Client: What does the starting design look like, and how does it sit?

Consultant: It is a 123-residue nanobody against a DUF7673 domain-containing protein from Paraburkholderia. Every structure and outcome here is a computed estimate, with nothing measured.

Client: The target sequence is MSTHDPFAAFMNKVLRGYPHNQSLIDEGRVALRRLYEFALGDTGESCVIAMVLLGLYDATRFPLPVQELRMLDRTLIDDVLRVLRMDLLAGSANIHHYFWGGEKIFEHLAKFWDFGE

The starting binder, numbered sequentially rather than by an antibody scheme, is QVKLEESGGGSVQAGGSLRLSCAASGHLSNVIRMGWFRQVPGKEREGVARISRNSGATWYADSVRDRFTISQDNAKNTVYLQMNSLKLEDTAIYYCTLLLLYRDGGIILSEVWGQGTQVTVSS

Here is the predicted structure of the unmutated complex.
């Protein structure tokens, strides 16, 4: 998309109202790894993080009640927001593509929590 | 109420093997995960291995990966921990645990702990 076209520049700003897409992806991938490791824990927050990640992966199978995010401490919510910025604003790929072996890793998480059956 | 009966602990020489068992009884419908924690006196408890009750998906602490194997017999509501290539640092009290999940206006997790069984690894 040409940067000298004022309509294209405006649409890029509106659709990408945040820093350069690569920066969002870099931050989101690191946060995603932290959240995945945390989601393998045994706490209520671990369960909510698992629901967040699976909801981004397959919302039909794993619906996320958004109000559950209120139980997360600030450090966890900051990482969730980084992943959401990557997924919603910068990414052109489903969340599981940001992991090596992606689909297998998310399906393991679903099985670990017995979500979906 | 849920009851846990642990067995299989004891003393073994380094390099040896032990198998721990934990039988659960009572109201188990909300149990989603079974597993083992351990505690060295004076230190905090650490997770060792966990298994999802329905799917059989597992998790292992890095310190025991490839040496310990968790398994379950859901017909008997029993979880096992096969411990191979035991090391001195594996000496601890091992606790069987159940994780229960309740969804009633929120997410509530509850843990049930066994009384613990001593595992002692000697040279």
């Amino acid at each position: 998309m040409s940067t000298h076209d004022p309509f294209a520049a405006f649409m890029n700003k509106v659709l990408r109202g945040y820093p350069h897409n690569q920066s969002l992806i870099d931050e989101g991938r690191v946060a995603l790894r932290r959240l995945y490791e945390f989601a393998l824990g045994d706490t209520g927050e671990s369960c909510v993080i698992a629901m967040v990640l699976l909801g981004l992966y397959d919302a039909t199978r794993f619906p996320l009640p958004v109000q559950e995010l209120r139980m997360l401490d600030r450090t966890l919510i900051d990482d969730v927001l980084r992943v959401l910025r990557m997924d919603l604003l910068a990414g052109s790929a489903n969340i599981h593509h940001y992991f090596w072996g992606g689909e297998k890793i998310f399906e393991h998480l679903a099985k670990f929590w017995d979500f979906g059956e | 109420q849920v009851k846990l009966e642990e067995s299989g602990g004891g003393s073994v020489q380094a390099g040896g093997s032990l198998r721990l068992s934990c039988a659960a009884s009572g109201h188990l419908s909300n149990v989603i995960r079974m597993g083992w924690f351990r505690q060295v006196p004076g230190k905090e408890r650490e997770g060792v291995a966990r298994i999802s009750r329905n799917s059989g998906a597992t998790w292992y602490a890095d310190s025991v990966r490839d040496r310990f194997t968790i398994s379950q017999d859901n017909a008997k509501n029993t979880v096992y921990l096969q411990m191979n290539s035991l090391k001195l640092e594996d000496t601890a009290i091992y606790y069987c645990t159940l994780l229960l999940l309740y969804r009633d206006g929120g997410i509530i997790l509850s843990e049930v702990w066994g009384q613990g069984t001593q595992v002692t690894v000697s040279s």

Consultant: The binder's CDR1 and CDR2 loops lie mainly against the target's C-terminal stretch, from His108 to Asp114. Binder Arg33 and Arg50 form salt bridges with target Asp42, while CDR3 reaches across that residue's loop to the helix bearing target Cys47 and Met51.

Client: Would mutating binder Arg50 to Glu and Gly106 to Tyr make it better?

Consultant: Probably not; it looks worse, and no reliable pose emerges. Glutamate puts a negative charge where Arg50 pairs with target Asp42, so repulsion is plausible. Gly106 only grazes target Glu68, but the added bulk of tyrosine could also contribute.

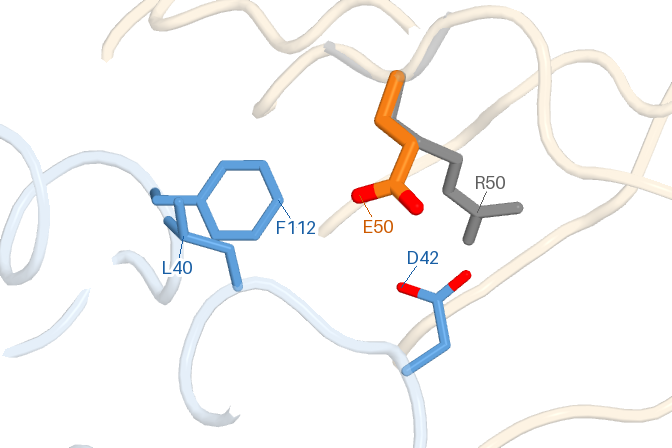
Arg50 to Glu overlaid on the earlier pose near target Leu40, Asp42 and Phe112, with the old side chain gray, the new orange and target residues blue. Only one of the repeated predictions is pictured each time, with dashes for its possible hydrogen bonds; the text follows the consensus of the predictions, so the two can differ.

Client: Is the variant with Ile32 to Phe and Ser52 to Pro predicted to bind more strongly?

Consultant: No, it appears to bind far more weakly, with no dependable placement. Ile32 rests on target Trp113, and Ser52 hydrogen-bonds to target Asp114 and the backbone of target Lys111. Proline cannot donate such bonds and phenylalanine may crowd the tryptophan; either could be responsible.

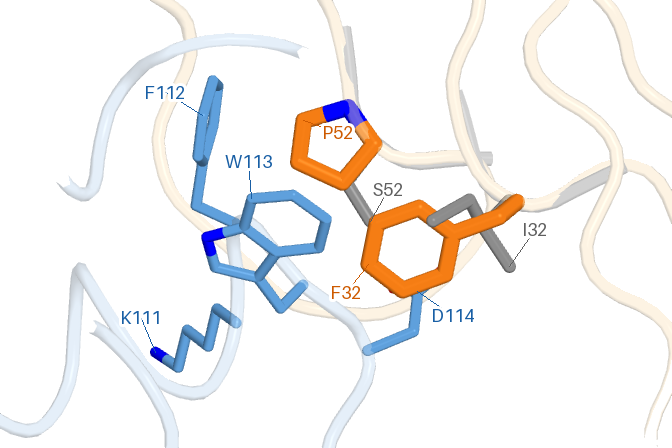
Ile32 to Phe and Ser52 to Pro overlaid on the earlier pose, beside target Lys111 through Asp114.

Client: Are Arg33 to Pro and Ser52 to His likely to strengthen binding?

Consultant: No, they probably weaken it greatly, leaving the pose uncertain. Besides its salt bridge, Arg33 hydrogen-bonds to the backbone of target Gly41 and Phe112. Proline offers none of that, and histidine may be too large for serine's place against target Phe112.

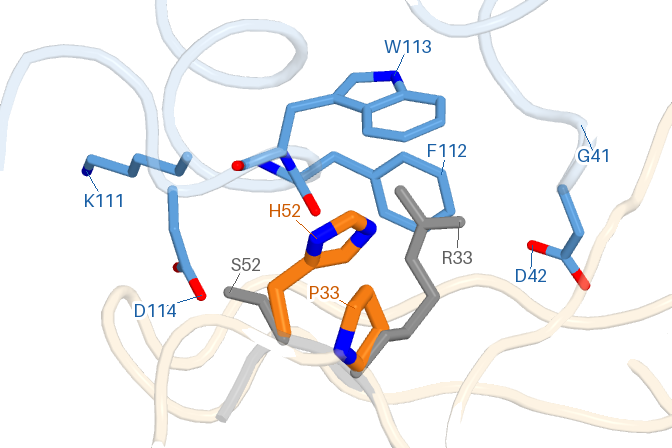
Arg33 to Pro and Ser52 to His overlaid on the earlier pose, near target Asp42, Lys111 and Phe112.

Client: Does Ser55 to His bring about stronger binding than that of the running best?

Consultant: Yes, stronger binding is predicted, and this becomes the running best. Serine's hydrogen bond to the backbone of target Lys111 goes, but histidine still touches that residue, and both packs against and hydrogen-bonds to target Asp114. Nearby, binder Ala57 gains contact with target His108, while binder Ser52 loses its bond to Asp114. The broader, polar ring seems to cover this patch better.

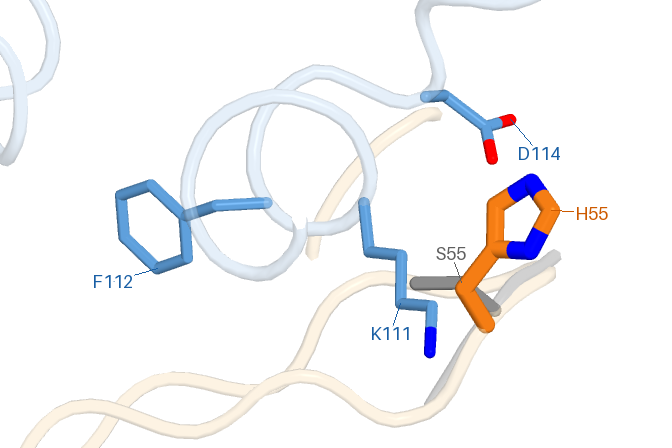
Ser55 to His beside target Lys111, Phe112 and Asp114.

Client: Would ordering Arg33 to Trp with Thr58 to Ser give me a better binder than I have now?

Consultant: No, a much worse one is expected, without a credible pose. Tryptophan may not fit where Arg33 bonds to the backbone of target Gly41 and Phe112. Thr58 meets target His108 through its own backbone, which serine retains, so suspicion leans toward position 33 without proof.

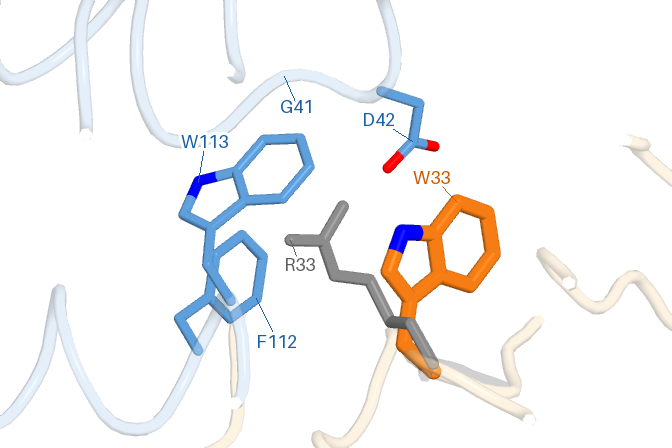
Arg33 to Trp overlaid on the earlier pose, among target Gly41, Asp42, Phe112 and Trp113.

Client: What would you expect if Asp104 to Ser were applied and tested against the target?

Consultant: Expect roughly unchanged binding, so the running best stays. Neither side chain at this CDR3 position makes lasting contact with the target, which probably explains why the charge matters little.

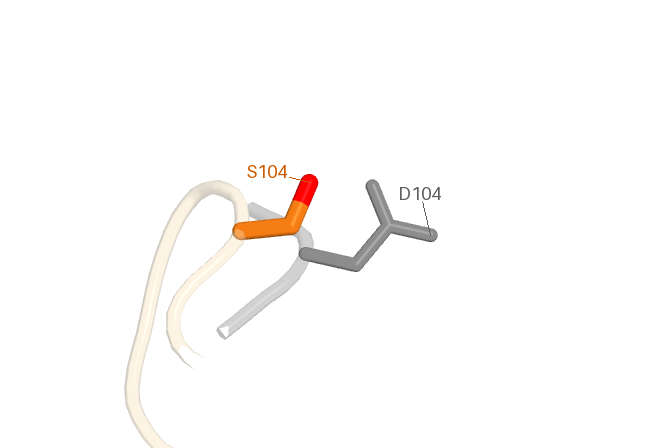
Asp104 to Ser, with no target residue near enough to draw.

Client: Would Ile107 to Ser make the binder better?

Consultant: Probably not; it looks far worse, and the pose becomes unreliable. Ile107 lies against target Cys47 and Glu68. A small polar serine presumably leaves that surface uncovered, and as the only mutation this round, it points to a need for hydrophobic bulk here.

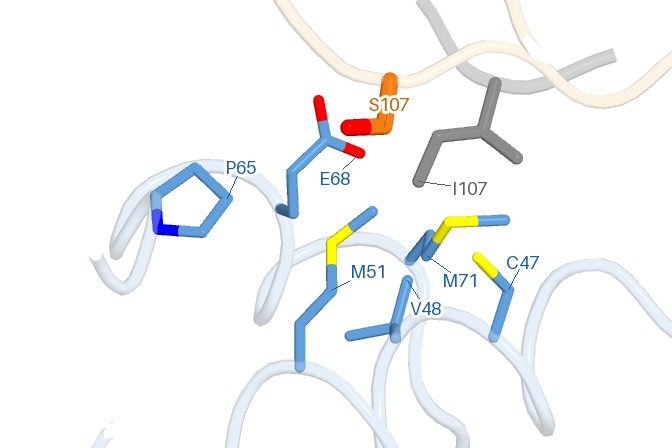
Ile107 to Ser facing target Cys47, Met51 and Glu68.

Client: Is the variant with Asn54 to Thr and Thr58 to Leu predicted to bind more strongly?

Consultant: No, it appears to bind much more weakly, with no trustworthy pose. Asn54 touches and hydrogen-bonds to target Asp114, which the shorter threonine may not reach. Leucine could instead disturb the backbone bond from position 58 to target His108.

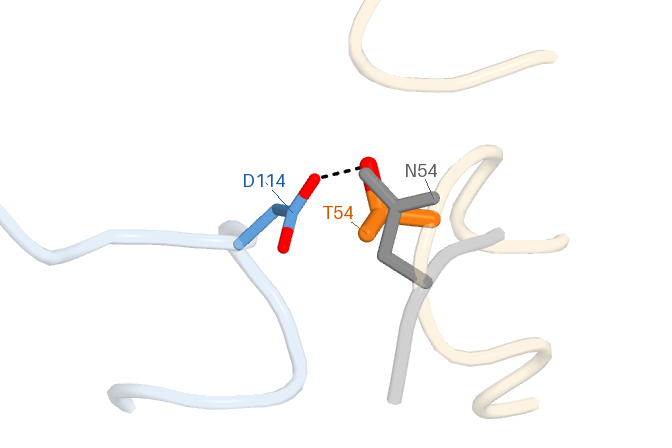
Asn54 to Thr beside target Asp114.

Client: Are Thr58 to Ser and Leu109 to Gly likely to strengthen binding?

Consultant: No, they probably weaken it severely, and no convincing pose remains. Leu109 covers target Thr43, Gly44 and Trp113, so glycine would leave a gap and loosen CDR3. Serine at 58, by target His108, is never tried alone and may share the blame.

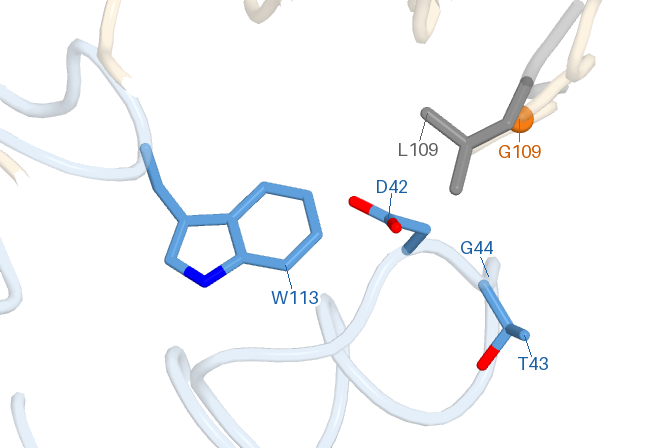
Leu109 to Gly near target Thr43, Gly44 and Trp113.

Client: Do Arg50 to Val and Leu99 to Ala bring about stronger binding than that of the running best?

Consultant: No, predicted binding falls sharply and the placement is uncertain. Both original residues touch target Asp42, and Arg50 adds a salt bridge to it and a hydrogen bond to the backbone of target Leu40. Shortening both probably strips that loop of charge pairing and packing together.

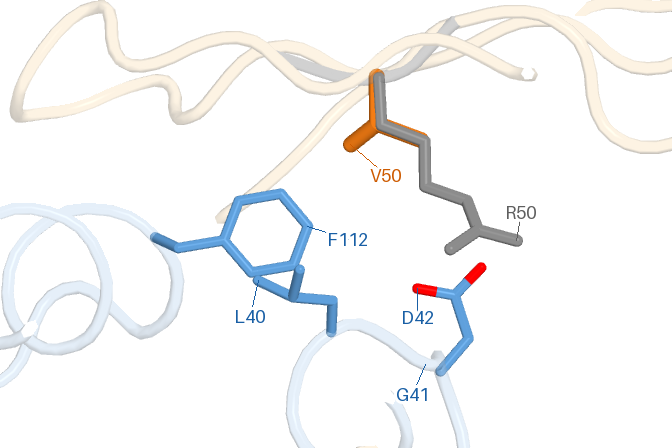
Arg50 to Val overlaid on the earlier pose, near target Leu40, Asp42 and Phe112.

Client: Would ordering Ala57 to Trp give me a better binder?

Consultant: No, the prediction is a far worse one that lacks a settled pose. Ala57 sits against target His108, Lys111 and Phe112. With a methyl group already touching that helix, there is probably no room for an indole.

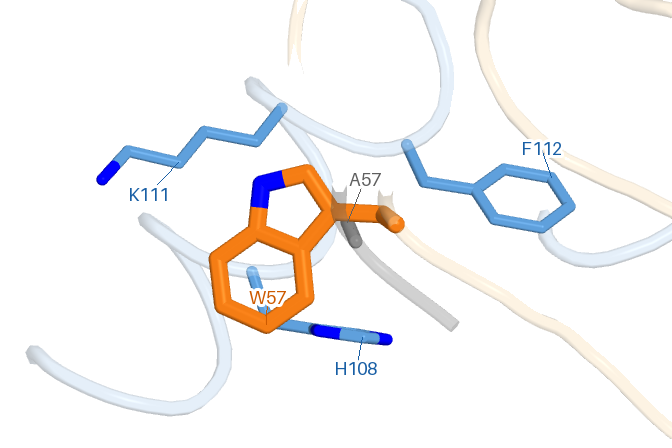
Ala57 to Trp against target His108, Lys111 and Phe112.

Client: What would you expect from Ser52 to Tyr?

Consultant: Expect much weaker binding, with no reliable pose. Ser52 tucks against target Phe112 and bonds to the backbone of target Lys111. This lone mutation suggests a tight space needing a small hydrogen-bond donor, which also fits the proline and histidine results.

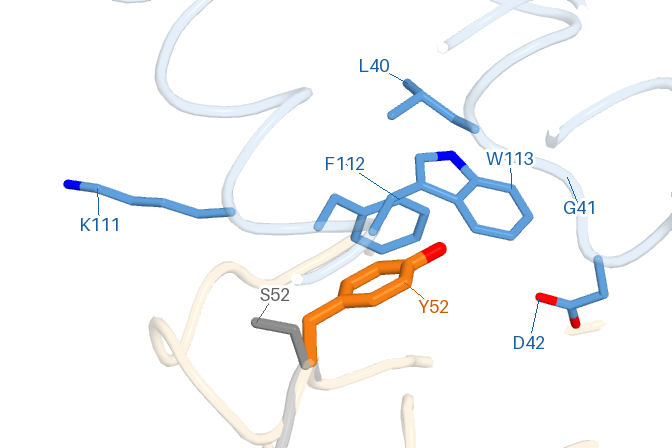
Ser52 to Tyr overlaid on the earlier pose, near target Lys111, Phe112 and Trp113.

Client: Would Trp59 to Leu and Leu101 to Arg make the binder better?

Consultant: Probably, yes, and both enter the running best. Leucine at 59 keeps tryptophan's contacts with target Leu40 and Phe112. Where Leu101 only brushes target Phe115, arginine lies against it and hydrogen-bonds to the backbone of target Trp113, although binder Ala57 loses touch with target His108. Arginine's reach is an appealing explanation, but the two mutations cannot be credited separately.

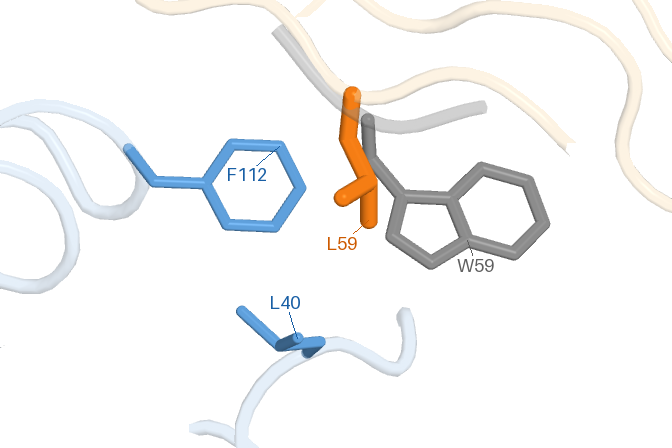
Trp59 to Leu beside target Leu40 and Phe112.

Client: Is the variant with Arg33 to Lys and Ser52 to His predicted to bind more strongly?

Consultant: No, it appears to bind far more weakly, and its pose is doubtful. Lysine keeps the charge facing target Asp42 but may miss arginine's bonds to the target backbone. Histidine crowding target Phe112 could be enough by itself, so this says little about lysine.

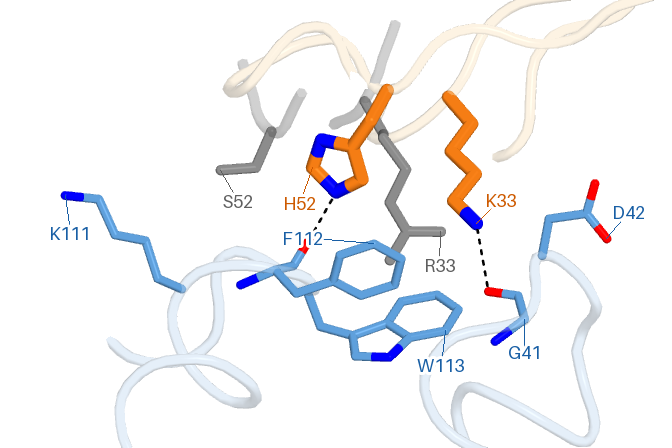
Arg33 to Lys and Ser52 to His near target Asp42, Lys111 and Phe112.

Client: Are binder Leu109 to Val and Glu111 to Lys likely to strengthen binding?

Consultant: Yes, likely, and both are carried forward. Binder Glu111 sits close to the like charge of target Asp42, whereas lysine forms a salt bridge with it. Valine keeps contact with target Thr43 and Gly44, trading Trp113 for Cys47. Binder Arg103 also gains a salt bridge to target Glu68, and binder His55 a backbone bond to target Asp114. Turning repulsion into attraction plausibly helps, though neither mutation is tried alone.

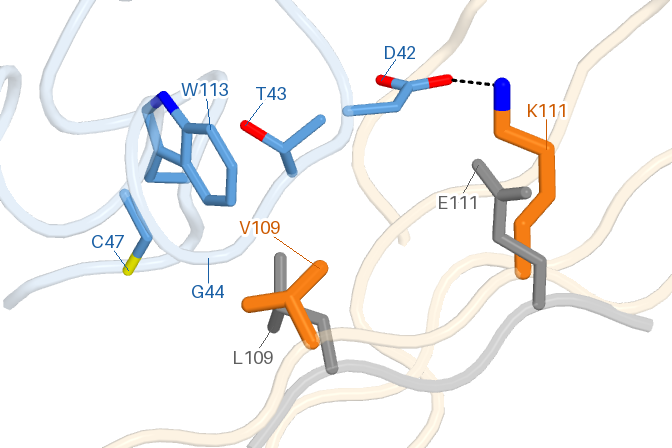
Leu109 to Val and Glu111 to Lys near target Asp42, Thr43, Gly44 and Cys47.

Client: Does Arg103 to Lys bring about stronger binding than that of the running best?

Consultant: No; predicted binding about matches it, and arginine stays. The salt bridge to target Glu68 disappears and lysine finds no steady partner, suggesting that this pairing contributes little.

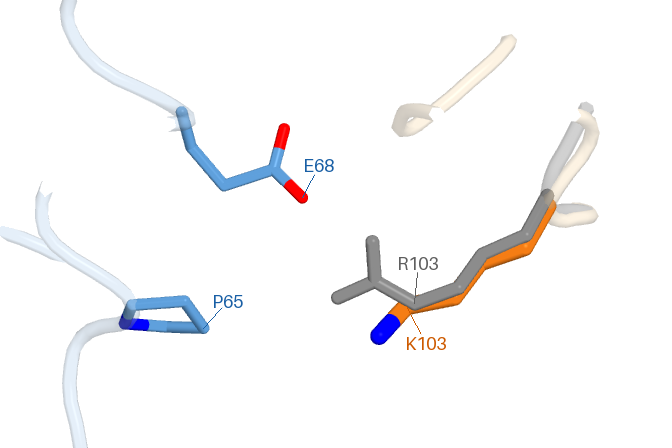
Arg103 to Lys near target Pro65 and Glu68.

Client: Would ordering Arg33 to Gln give me a better binder?

Consultant: No, an equivalent one is predicted, so Arg33 remains. Glutamine keeps the packing and hydrogen bond with target Phe112 but gives up Gly41, Asp42 and Trp113. Binder Arg50 loses its salt bridge, and binder Asn54 and His55 their backbone bonds to target Asp114. Perhaps new contacts compensate: Arg50 bonds to the backbone of target Gly41 and, with binder Phe37, touches target Asp42. Either way, a charge at 33 seems dispensable in this design.

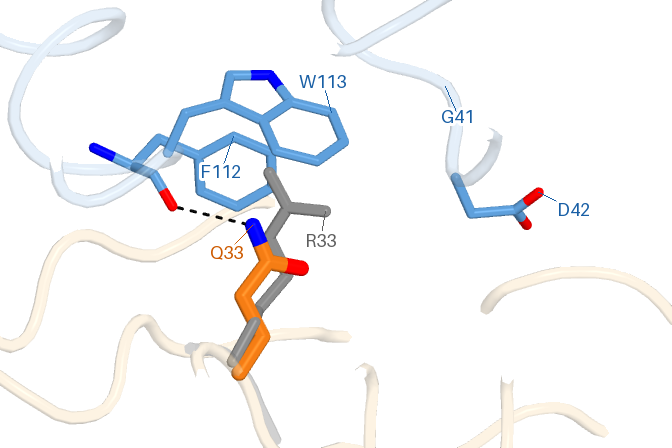
Arg33 to Gln among target Gly41, Asp42, Phe112 and Trp113.

Client: What would you expect from Arg50 to His with Arg101 to Lys?

Consultant: Expect far weaker binding, with no dependable pose. Histidine is shorter and mostly neutral, so it probably loses Arg50's links to target Asp42 and Leu40. Lysine may also fail to reproduce Arg101's bond to the backbone of target Trp113.

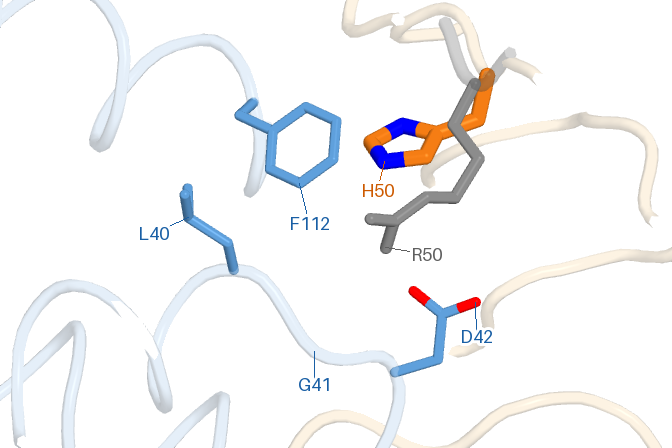
Arg50 to His overlaid on the earlier pose, near target Leu40, Asp42 and Phe112.

Client: Would Ser52 to His and His55 to Phe make the binder better?

Consultant: Probably not; it looks far worse, without a credible placement. His55 touches target Lys111, Asp114 and Glu117, and phenylalanine's ring cannot replace its hydrogen bond to Asp114. Histidine at 52 may again crowd target Phe112, so the cause is unresolved.

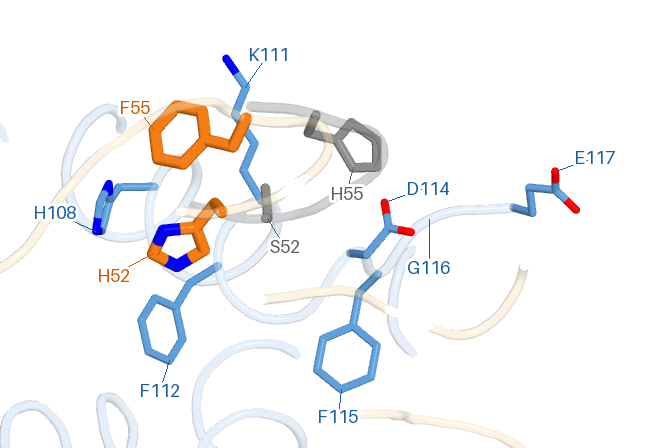
His55 to Phe and Ser52 to His near target Lys111, Phe112, Asp114 and Glu117.

Client: Which design comes out best overall?

Consultant: The one carrying Ser55 to His, Trp59 to Leu, Leu101 to Arg, Leu109 to Val and Glu111 to Lys. It is predicted to bind far better than the start, and its interface is modelled with confidence.

Its sequence is QVKLEESGGGSVQAGGSLRLSCAASGHLSNVIRMGWFRQVPGKEREGVARISRNHGATLYADSVRDRFTISQDNAKNTVYLQMNSLKLEDTAIYYCTLLLRYRDGGIIVSKVWGQGTQVTVSS

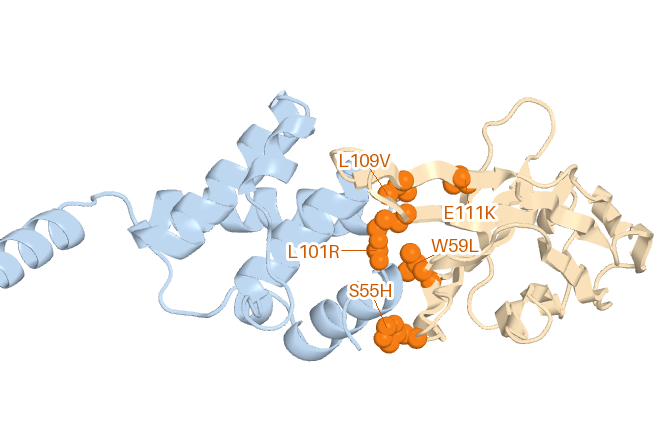
The whole final complex, with the target pale blue, the binder pale orange and side chains that differ from the start as orange spheres.

Client: So what does this target want from a binder?

Consultant: Around target Asp42, the predictions favor positive charge, supplied by binder Arg50 and Lys111, though that evidence comes from paired mutations. Binder position 33 accepts arginine or glutamine, both of which bond to the backbone of target Phe112.

Along the target's C-terminal stretch, they favor small residues at binder positions 52 and 57 and a polar histidine at 55. The best design also has Asn54 bonding to target Asp114, Arg101 reaching the backbone of target Trp113, and Leu59 covering target Leu40 and Phe112. Near target Cys47, they favor hydrophobic side chains, most clearly binder Ile107, with Val109 alongside.

Binder positions 103 and 104 look tolerant of the substitutions tried. The predictions argue against large rings at 52 or 57, a small polar residue at 107 and, more tentatively, acidic side chains facing target Asp42.